# Mutations in a minibinder designed against CheW

The target was the bacterial chemotaxis protein CheW.

Target sequence: MTEQHQFCTFFLNDFFFGIDVCHVQEVIRYQEMTCVPLTPPDICGLMNLRGQIVTTIDLRCRLEMGAFSVKSISELEPEQLPYNVVIRTDNEVVSLLVDDIGDILEFTPDNFEPPPATLKGKLCQVLQGAYKVKDGFLLILDTEKVLEAKGGR

Starting binder, 94 residues: SREIRYIIPKGDPRFRAPQGEDVEEVIEEIRRQVEENPESPELFELYLKLVENEEFREELREAIEEVLETGRPVVLDMKYDPEKDEVTVKRRRR

Predicted complex (target, then binder):
């Protein structure tokens, strides 16, 4: 069977997430950003990616799971910095700031399940579903819903 | 900080030209973007080393061919070791 879906995986707090690679442009380590005053708390700033100005979202904050601390990030060694998962939609490129990246994983659609029933709030609103993995679930994000969501509201 | 995961998607306009020309067009576009926008030294050093690297050119060609043949995106994991002045490219879709 060659028809499998590939997911770019990453970690955020105690959760394991995936995004279909067809929505991912690239993954790079944390980059210095320009702060934008008066933006919502889940907007970290603007990143210059090869001349493309990319809005960076604090995914912890967007999903109501905490927030990245600028002080904590400034204390990290370069190899410990969080990652940017840069996603592309029809007309927009945006970065999601995440704790760490995982491998590319593949699953058949037959193994796709609804999100675990215990998930509440913003998180359950932005999931497409899940796949079982060892010791838990890979939670599949709906990138359009993530971009439409607003944390802290 | 000198690493990138890059996804070659199905249907990207940059990958519709004839084989060979697609690779050179992508390489030249990356070079132009990097040279015109040197905002992050470490990341852009990686990109500059990539566009000059023969292994990257071959892996990019093979990735584009795989996307065209299979209709599925291909993932490239790339890393630059500044001490050895060495680029490593690994294609993850096979």
């Amino acid at each position: 069977m060659t028809e499998q879906h590939q997911f770019c995986t990453f970690f955020l707090n105690d959760f394991f997430f995936g995004i279909d690679v067809c929505h991912v442009q690239e993954v790079i380590r944390y980059q210095e950003m320009t702060c934008v005053p008066l933006t919502p708390p889940d907007i970290c700033g603007l990143m210059n990616l090869r001349g493309q100005i990319v809005t960076t979202i604090d995914l912890r904050c967007r999903l109501e799971m905490g927030a990245f601390s600028v002080k904590s990030i400034s204390e990290l060694e370069p190899e410990q910095l969080p990652y940017n998962v840069v996603i592309r939609t029809d007309n927009e490129v945006v970065s999601l700031l995440v704790d760490d990246i995982g491998d590319i994983l593949e699953f058949t659609p037959d193994n796709f399940e609804p999100p675990p029933a215990t998930l509440k709030g913003k998180l359950c609103q932005v999931l497409q579903g899940a796949y079982k993995v060892k010791d838990g679930f890979l939670l599949i994000l709906d990138t359009e819903k993530v971009l439409e969501a607003k944390g802290g509201r | 900080s000198r690493e990138i995961r890059y996804i070659i998607p199905k249907g990207d306009p940059r990958f519709r030209a004839p084989q060979g020309e697609d690779v050179e067009e992508v390489i030249e576009e990356i070079r132009r973007q990097v040279e015109e926008n040197p905002e992050s030294p470490e990341l852009f050093e990686l990109y500059l080393k990539l566009v000059e690297n023969e292994e990257f050119r071959e892996e990019l060609r093979e990735a584009i061919e795989e996307v065209l043949e299979t209709g599925r995106p291909v993932v490239l994991d790339m890393k630059y070791d500044p001490e050895k002045d060495e680029v490593t490219v690994k294609r993850r879709r096979r």

All structures and binding outcomes described here were computed by a model, not measured.

1. Carrying Y6->F, Q33->F and E39->N, the binder was predicted to interact with the target far more weakly than the starting design, which remained the reference (the best design so far). Binder Y6 had rested against target E26, while binder Q33 and E39 had hydrogen-bonded to target R50 and N48, respectively. The candidate could not be placed with confidence. Phenylalanine cannot reproduce glutamine's hydrogen bond, which offered one explanation, although no mutation was tested separately.

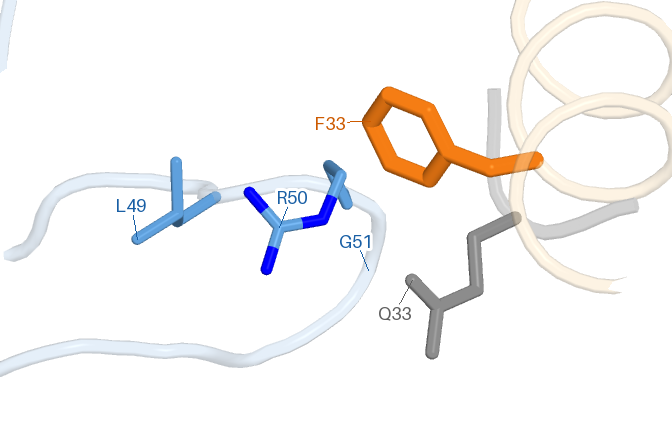
Q33->F overlaid on the reference pose near target L49, R50 and G51, with the old side chain gray, the new one orange and target residues blue. These views use one predicted model apiece and draw its polar contacts as dashes; the discussion ignores those that don't recur across predictions.

2. Following R5->Y, predicted binding was greatly reduced, and no reliable pose emerged. In the binder's first strand, R5 had paired with target V27 through the backbone, lain against V27 and I104, and hydrogen-bonded to the backbone of G102. Tyrosine could in principle keep the strand pairing, so the loss probably reflected arginine's flexible reach and hydrogen-bonding tip.

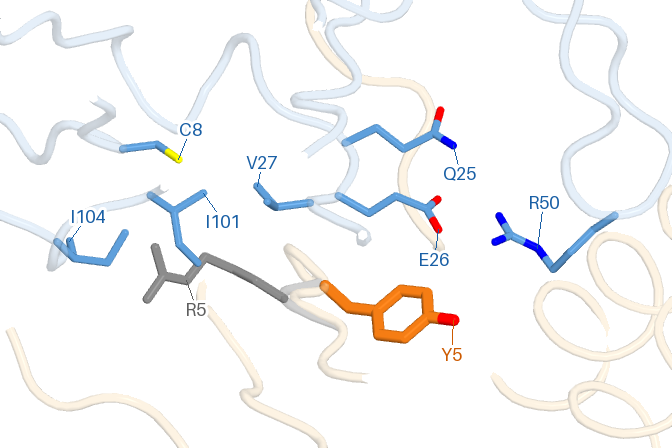
R5->Y overlaid on the reference pose near target V27 and I104.

3. Computed binding after L43->A was much weaker, and the binder's position became uncertain. From the second helix, binder L43 had nestled against target I28 and Q31. Alanine's methyl group was probably too short to cover this partly hydrophobic patch.

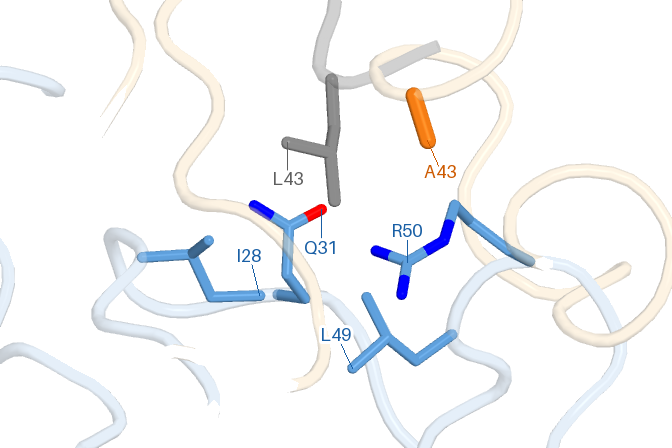
L43->A overlaid on the reference pose near target I28 and Q31.

4. Per the model, R5->Y with I7->T probably lowered affinity for the target sharply, leaving no dependable pose. Binder I7 had continued the strand pairing at target Q25, with its side chain against V24 and Q25. Threonine kept the branched shape with less hydrophobic surface, but its effect could not be judged, because R5->Y alone had already caused a large predicted loss.

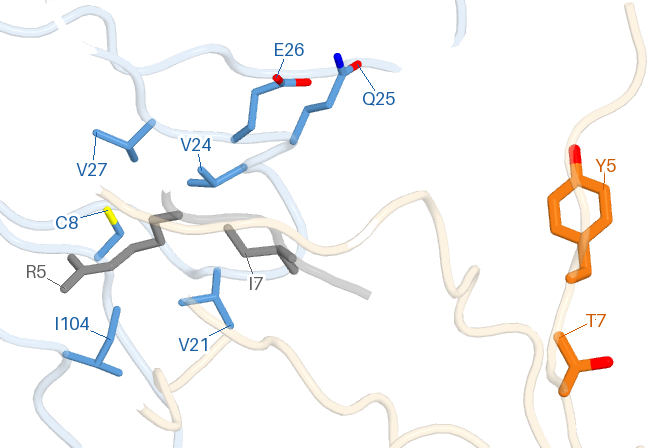
R5->Y and I7->T overlaid on the reference pose near target V24, Q25, V27 and I104.

5. The model flagged F44->Y for a possible affinity gain, and this candidate became the reference. In the second helix, binder F44 had leaned on target R50, whereas the tyrosine made no persistent target contact. Elsewhere, binder E3 gained packing against target Y83, and binder I4 lost its contact with target E26. The added hydroxyl may have acted indirectly, since the contacts did not clearly explain the gain.

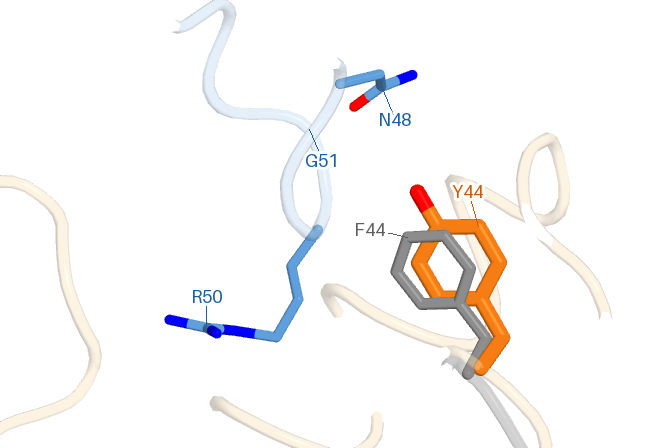
F44->Y near target N48, R50 and G51.

6. The N37->E, V67->Y form of the binder was predicted to grip the target far less tightly and had no well-defined pose. Binder loop residue N37 had fitted against target R50 and G51 and hydrogen-bonded to the R50 backbone. A longer, charged glutamate may have suited that close approach poorly. Binder V67 had no regular target contact, but a bulky ring there could have disturbed the third helix.

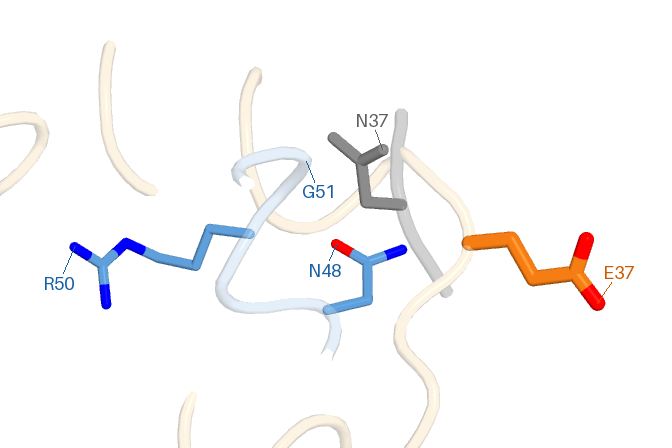
N37->E near target N48, R50 and G51.

7. Carrying F15->R and R94->F, the binder formed a weaker predicted interaction than the reference did. Binder loop position 15 made no sustained target contact with either side chain. At the binder's C terminus, R94 had only grazed target Q6 and E106, whereas phenylalanine settled against Q6, I104 and E106. The extra packing thus brought no net benefit, perhaps because a positive charge near E106 was lost or because F15->R carried its own cost.

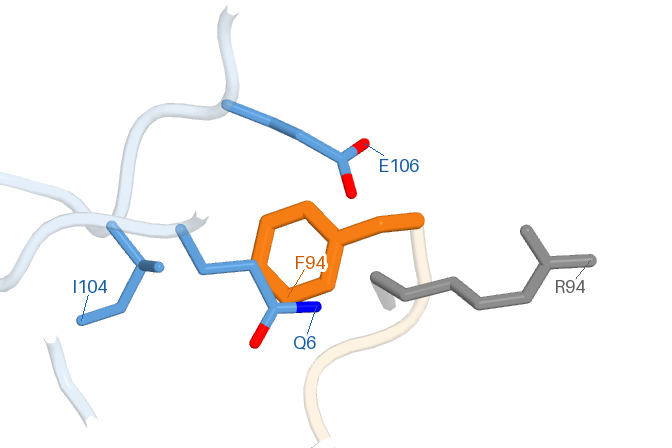
R94->F near target Q6, I104 and E106.

8. Following A17->L, P73->H and R92->I, modelled binding was severely reduced, with no trustworthy placement. Binder P73 had sat against target V21 and C22, binder R92 had brushed target D103 and I104, and binder A17 had lacked a stable contact. Exchanging a compact, rigid proline for histidine may have disrupted the loop's fit, although the other mutations could also have contributed.

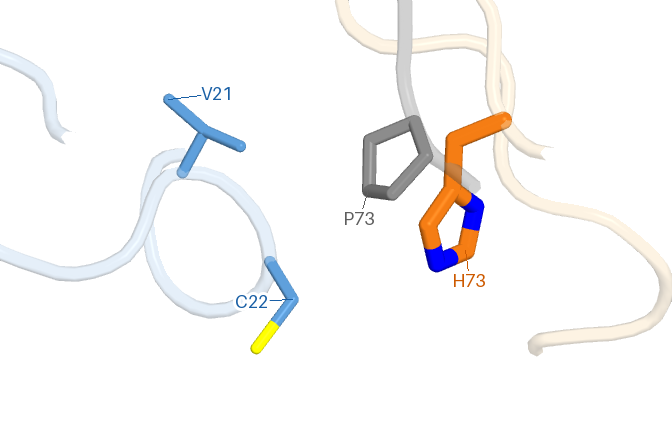
P73->H near target V21 and C22.

9. Predicted binding after Y6->M and N53->S was stronger, and both mutations entered the reference. Binder M6 lay against target E26 as the tyrosine had, showing that this contact did not require an aromatic ring. Binder loop position 53 had no lasting target contact before or after. The unchanged contacts left the improvement unexplained.

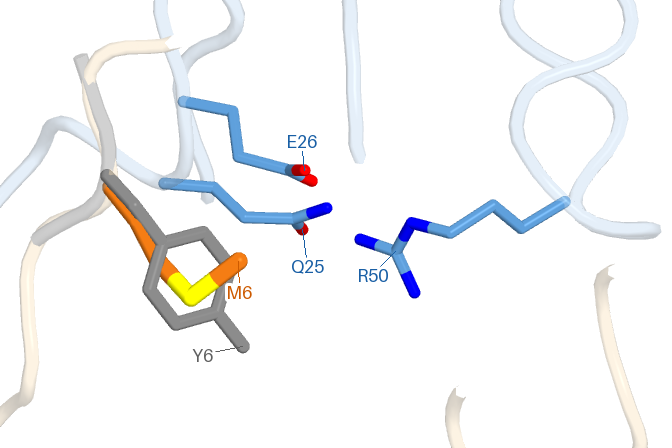
Y6->M near target Q25, E26 and R50.

10. Per the model, S40->D with L43->K probably lowered affinity by a wide margin, and the pose was unresolved. Binder S40 had hydrogen-bonded to target Q31, beside the contact of binder L43 with target I28 and Q31. Both mutations introduced charge here. Lysine against I28 seemed a poor match, consistent with the preference for leucine suggested by L43->A.

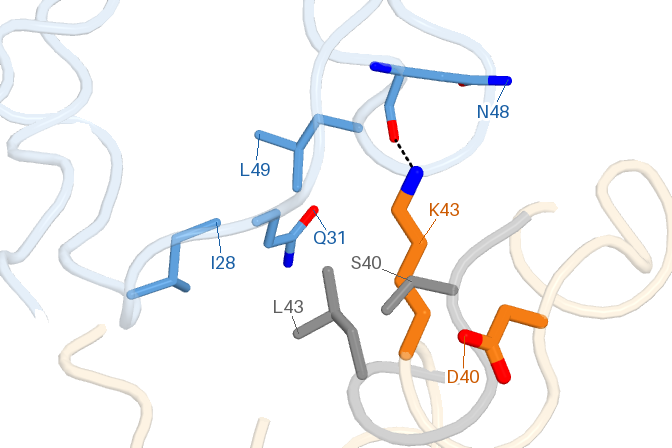
L43->K and S40->D near target I28, Q31, N48 and L49.

11. The model flagged P18->I, I30->L and K79->E for a possible affinity gain, and all were carried forward. Binder loop position 18, previously without a steady contact, now packed against target R50, and first-helix position 30 went from skimming R50 to resting on it. Binder position 79 still had no steady contact. Arginine's long stem offers surface to aliphatic side chains, which may have outweighed the packing lost between binder M6 and target E26 and between binder Q33 and target R50.

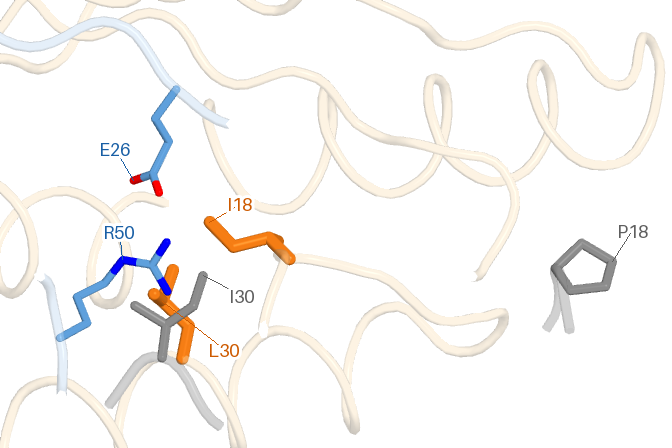
P18->I and I30->L near target E26 and R50, with the old binder overlaid on the new pose.

12. The I7->N, E39->I form was predicted to hold the target much less tightly and could not be docked with confidence. Binder I7 had packed against target V24 and Q25 while pairing with the Q25 backbone, whereas binder E39 had only lightly touched target N48. Asparagine is polar and less suited to a strand, making I7->N a plausible but unproven cause.

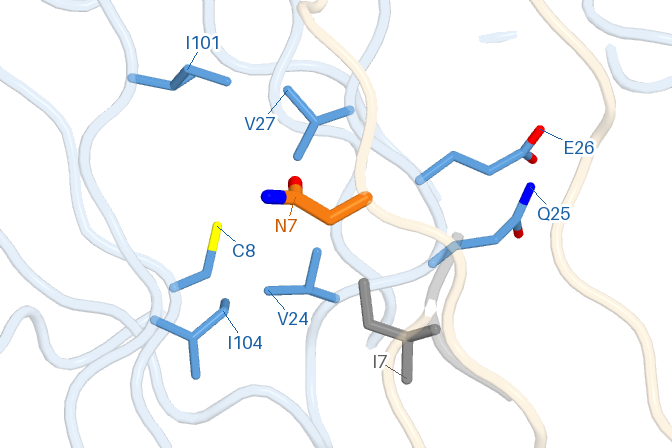
I7->N overlaid on the reference pose near target V24, Q25 and V27.

13. Carrying E3->S and P73->S, the binder was computed to interact far more weakly than the reference, with an uncertain pose. Binder E3 had formed a salt bridge with target R29 and a hydrogen bond to Y83. Binder P73 had met target V21 and hydrogen-bonded through its backbone to Q6. Serine supplied neither glutamate's charge and reach nor proline's rigidity, and either change may have mattered.

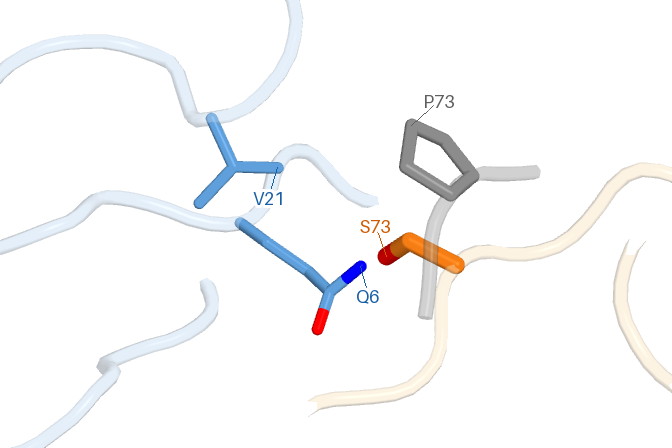
P73->S overlaid on the reference pose near target Q6 and V21.

14. Following E24->D and M78->A, predicted binding was enhanced, and the candidate became the reference. Neither binder position, in the first helix and second strand respectively, contacted the target consistently before or after. Binder E3 gained packing against target Y83, while binder P73 lost its backbone hydrogen bond to target Q6. The shorter side chains may have adjusted the fold, but the contacts gave no direct explanation.

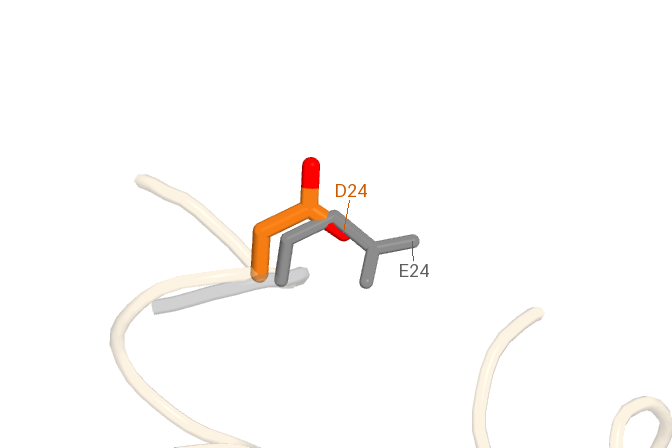
E24->D, with no target residue close enough to be drawn.

15. Modelled binding after E3->D and E39->M was far weaker, with no reliable arrangement of the complex. Aspartate kept the charge of binder E3 but may have been too short to engage both target R29 and Y83. Methionine was a poor substitute for the carboxylate through which binder E39 had presumably hydrogen-bonded to target N48. The two effects could not be separated.

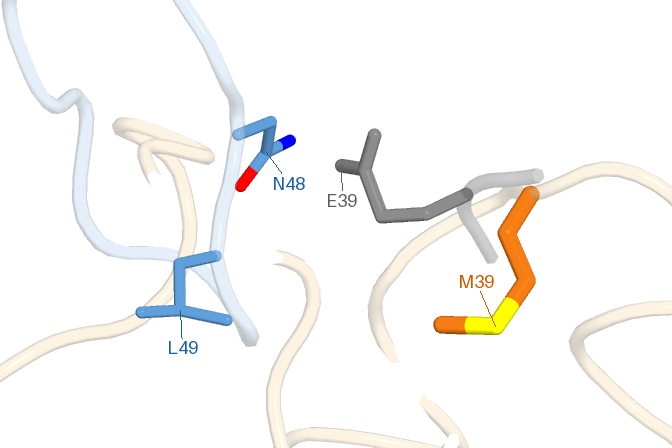
E39->M overlaid on the reference pose near target N48 and L49.

16. Per the model, I4->V, N37->D and L43->I together probably lowered affinity greatly, leaving the pose undetermined. Binder I4 had contacted target E26 and I28, binder N37 target R50 and G51, and binder L43 target I28 and Q31. Although each mutation was conservative, the combination altered the packing on I28 from both strand and helix and put a charge beside G51. The result suggested little tolerance for changes in fit.

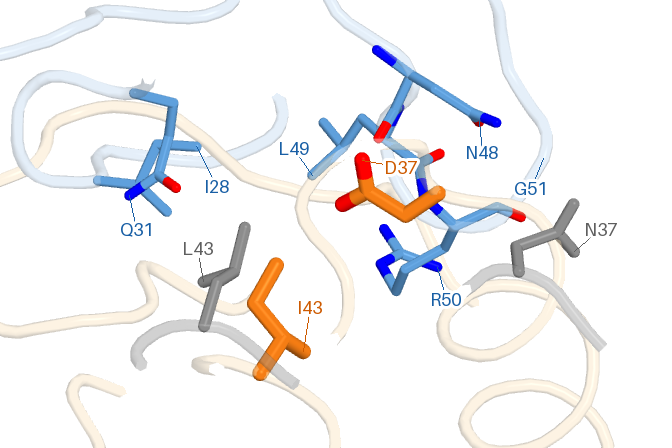
N37->D and L43->I overlaid on the reference pose near target I28, Q31, R50 and G51.

17. The model flagged F15->E, R92->G and R93->P for a possible large affinity loss and found no convincing pose. In this reference, binder F15 lay against target R88, T89 and V93, binder R92 rested on target I104, and binder R93 made marginal contact with target Q6 and E106. The mutations removed the ring and the arginine stem behind that packing, while glycine and proline may also have distorted the end of the third strand.

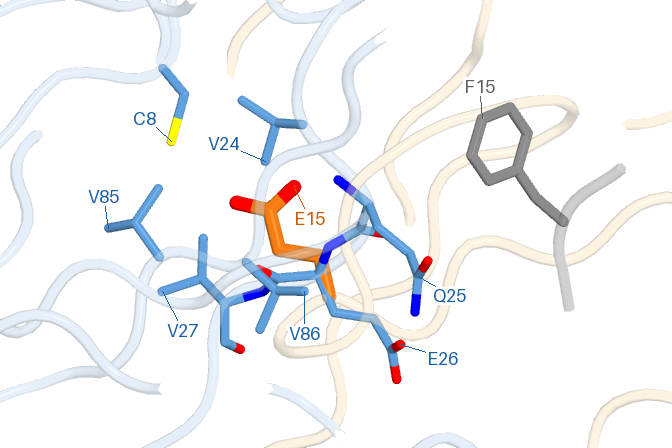
F15->E overlaid on the reference pose near target V24, Q25, V85 and V86.

18. The E3->K, Y47->F form was predicted to grip the target far less tightly and lacked a credible pose. Lysine reversed the charge of binder E3, which had paired with target R29. In the second helix, binder Y47 had packed against target L49 and R50 and hydrogen-bonded to E26 and R50. Phenylalanine kept the ring but lacked the hydroxyl for those bonds. Either mutation could have accounted for the loss.

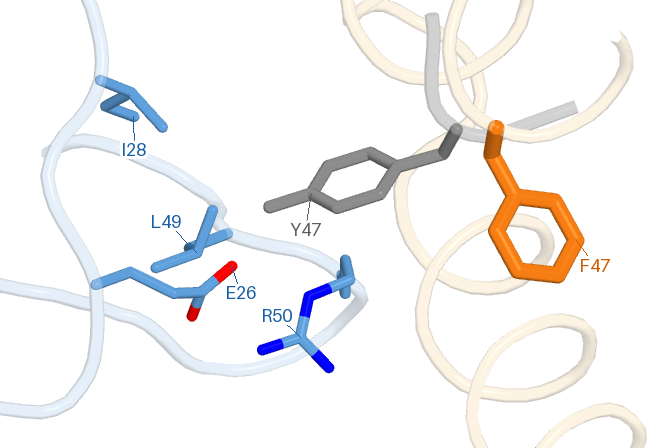
Y47->F overlaid on the reference pose near target E26, I28, L49 and R50.

The best design was candidate 14, which carried Y6->M, P18->I, E24->D, I30->L, F44->Y, N53->S, M78->A and K79->E. It had a confidently modelled interface and was predicted to bind far more strongly than the starting design.

Final sequence: SREIRMIIPKGDPRFRAIQGEDVDEVIEELRRQVEENPESPELYELYLKLVESEEFREELREAIEEVLETGRPVVLDAEYDPEKDEVTVKRRRR

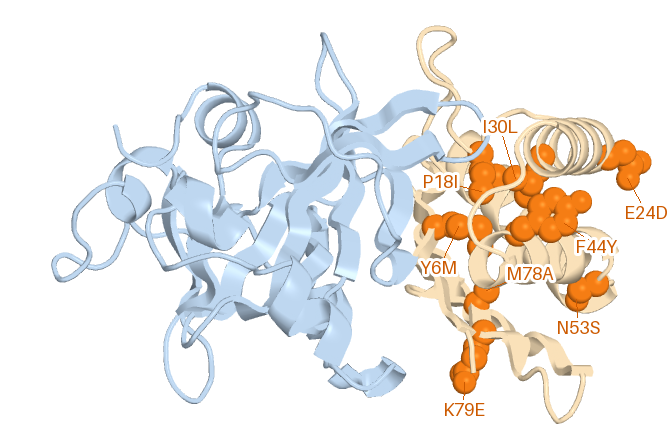
The final complex, with the target pale blue, the binder pale orange and side chains differing from the start as orange spheres.

The predictions favored a binder strand paired with target Q25 and V27, with arginine at binder position 5 reaching target G102 and I104, and leucine at position 43 covering target I28 and Q31. These preferences had the clearest support, from single mutations. Combined mutations more tentatively favored isoleucine at binder positions 4 and 7, glutamate at 3 for target R29 and Y83, proline at 73 beside target C22, and phenylalanine at 15 near target R88, T89 and V93.

Around target R50, the predictions favored aliphatic packing from binder L30 and V34, hydrogen bonds from binder Q33 and Y47, and a small neutral amide at binder position 37. Nearby, binder E39 and S40 provided polar partners for target N48 and Q31. They disfavored candidates that shortened or charged the hydrophobic contacts, removed hydrogen-bonding groups, or altered the glutamate facing target R29. The predicted gains came from candidates that left these anchors in place and changed neighboring or more distant positions.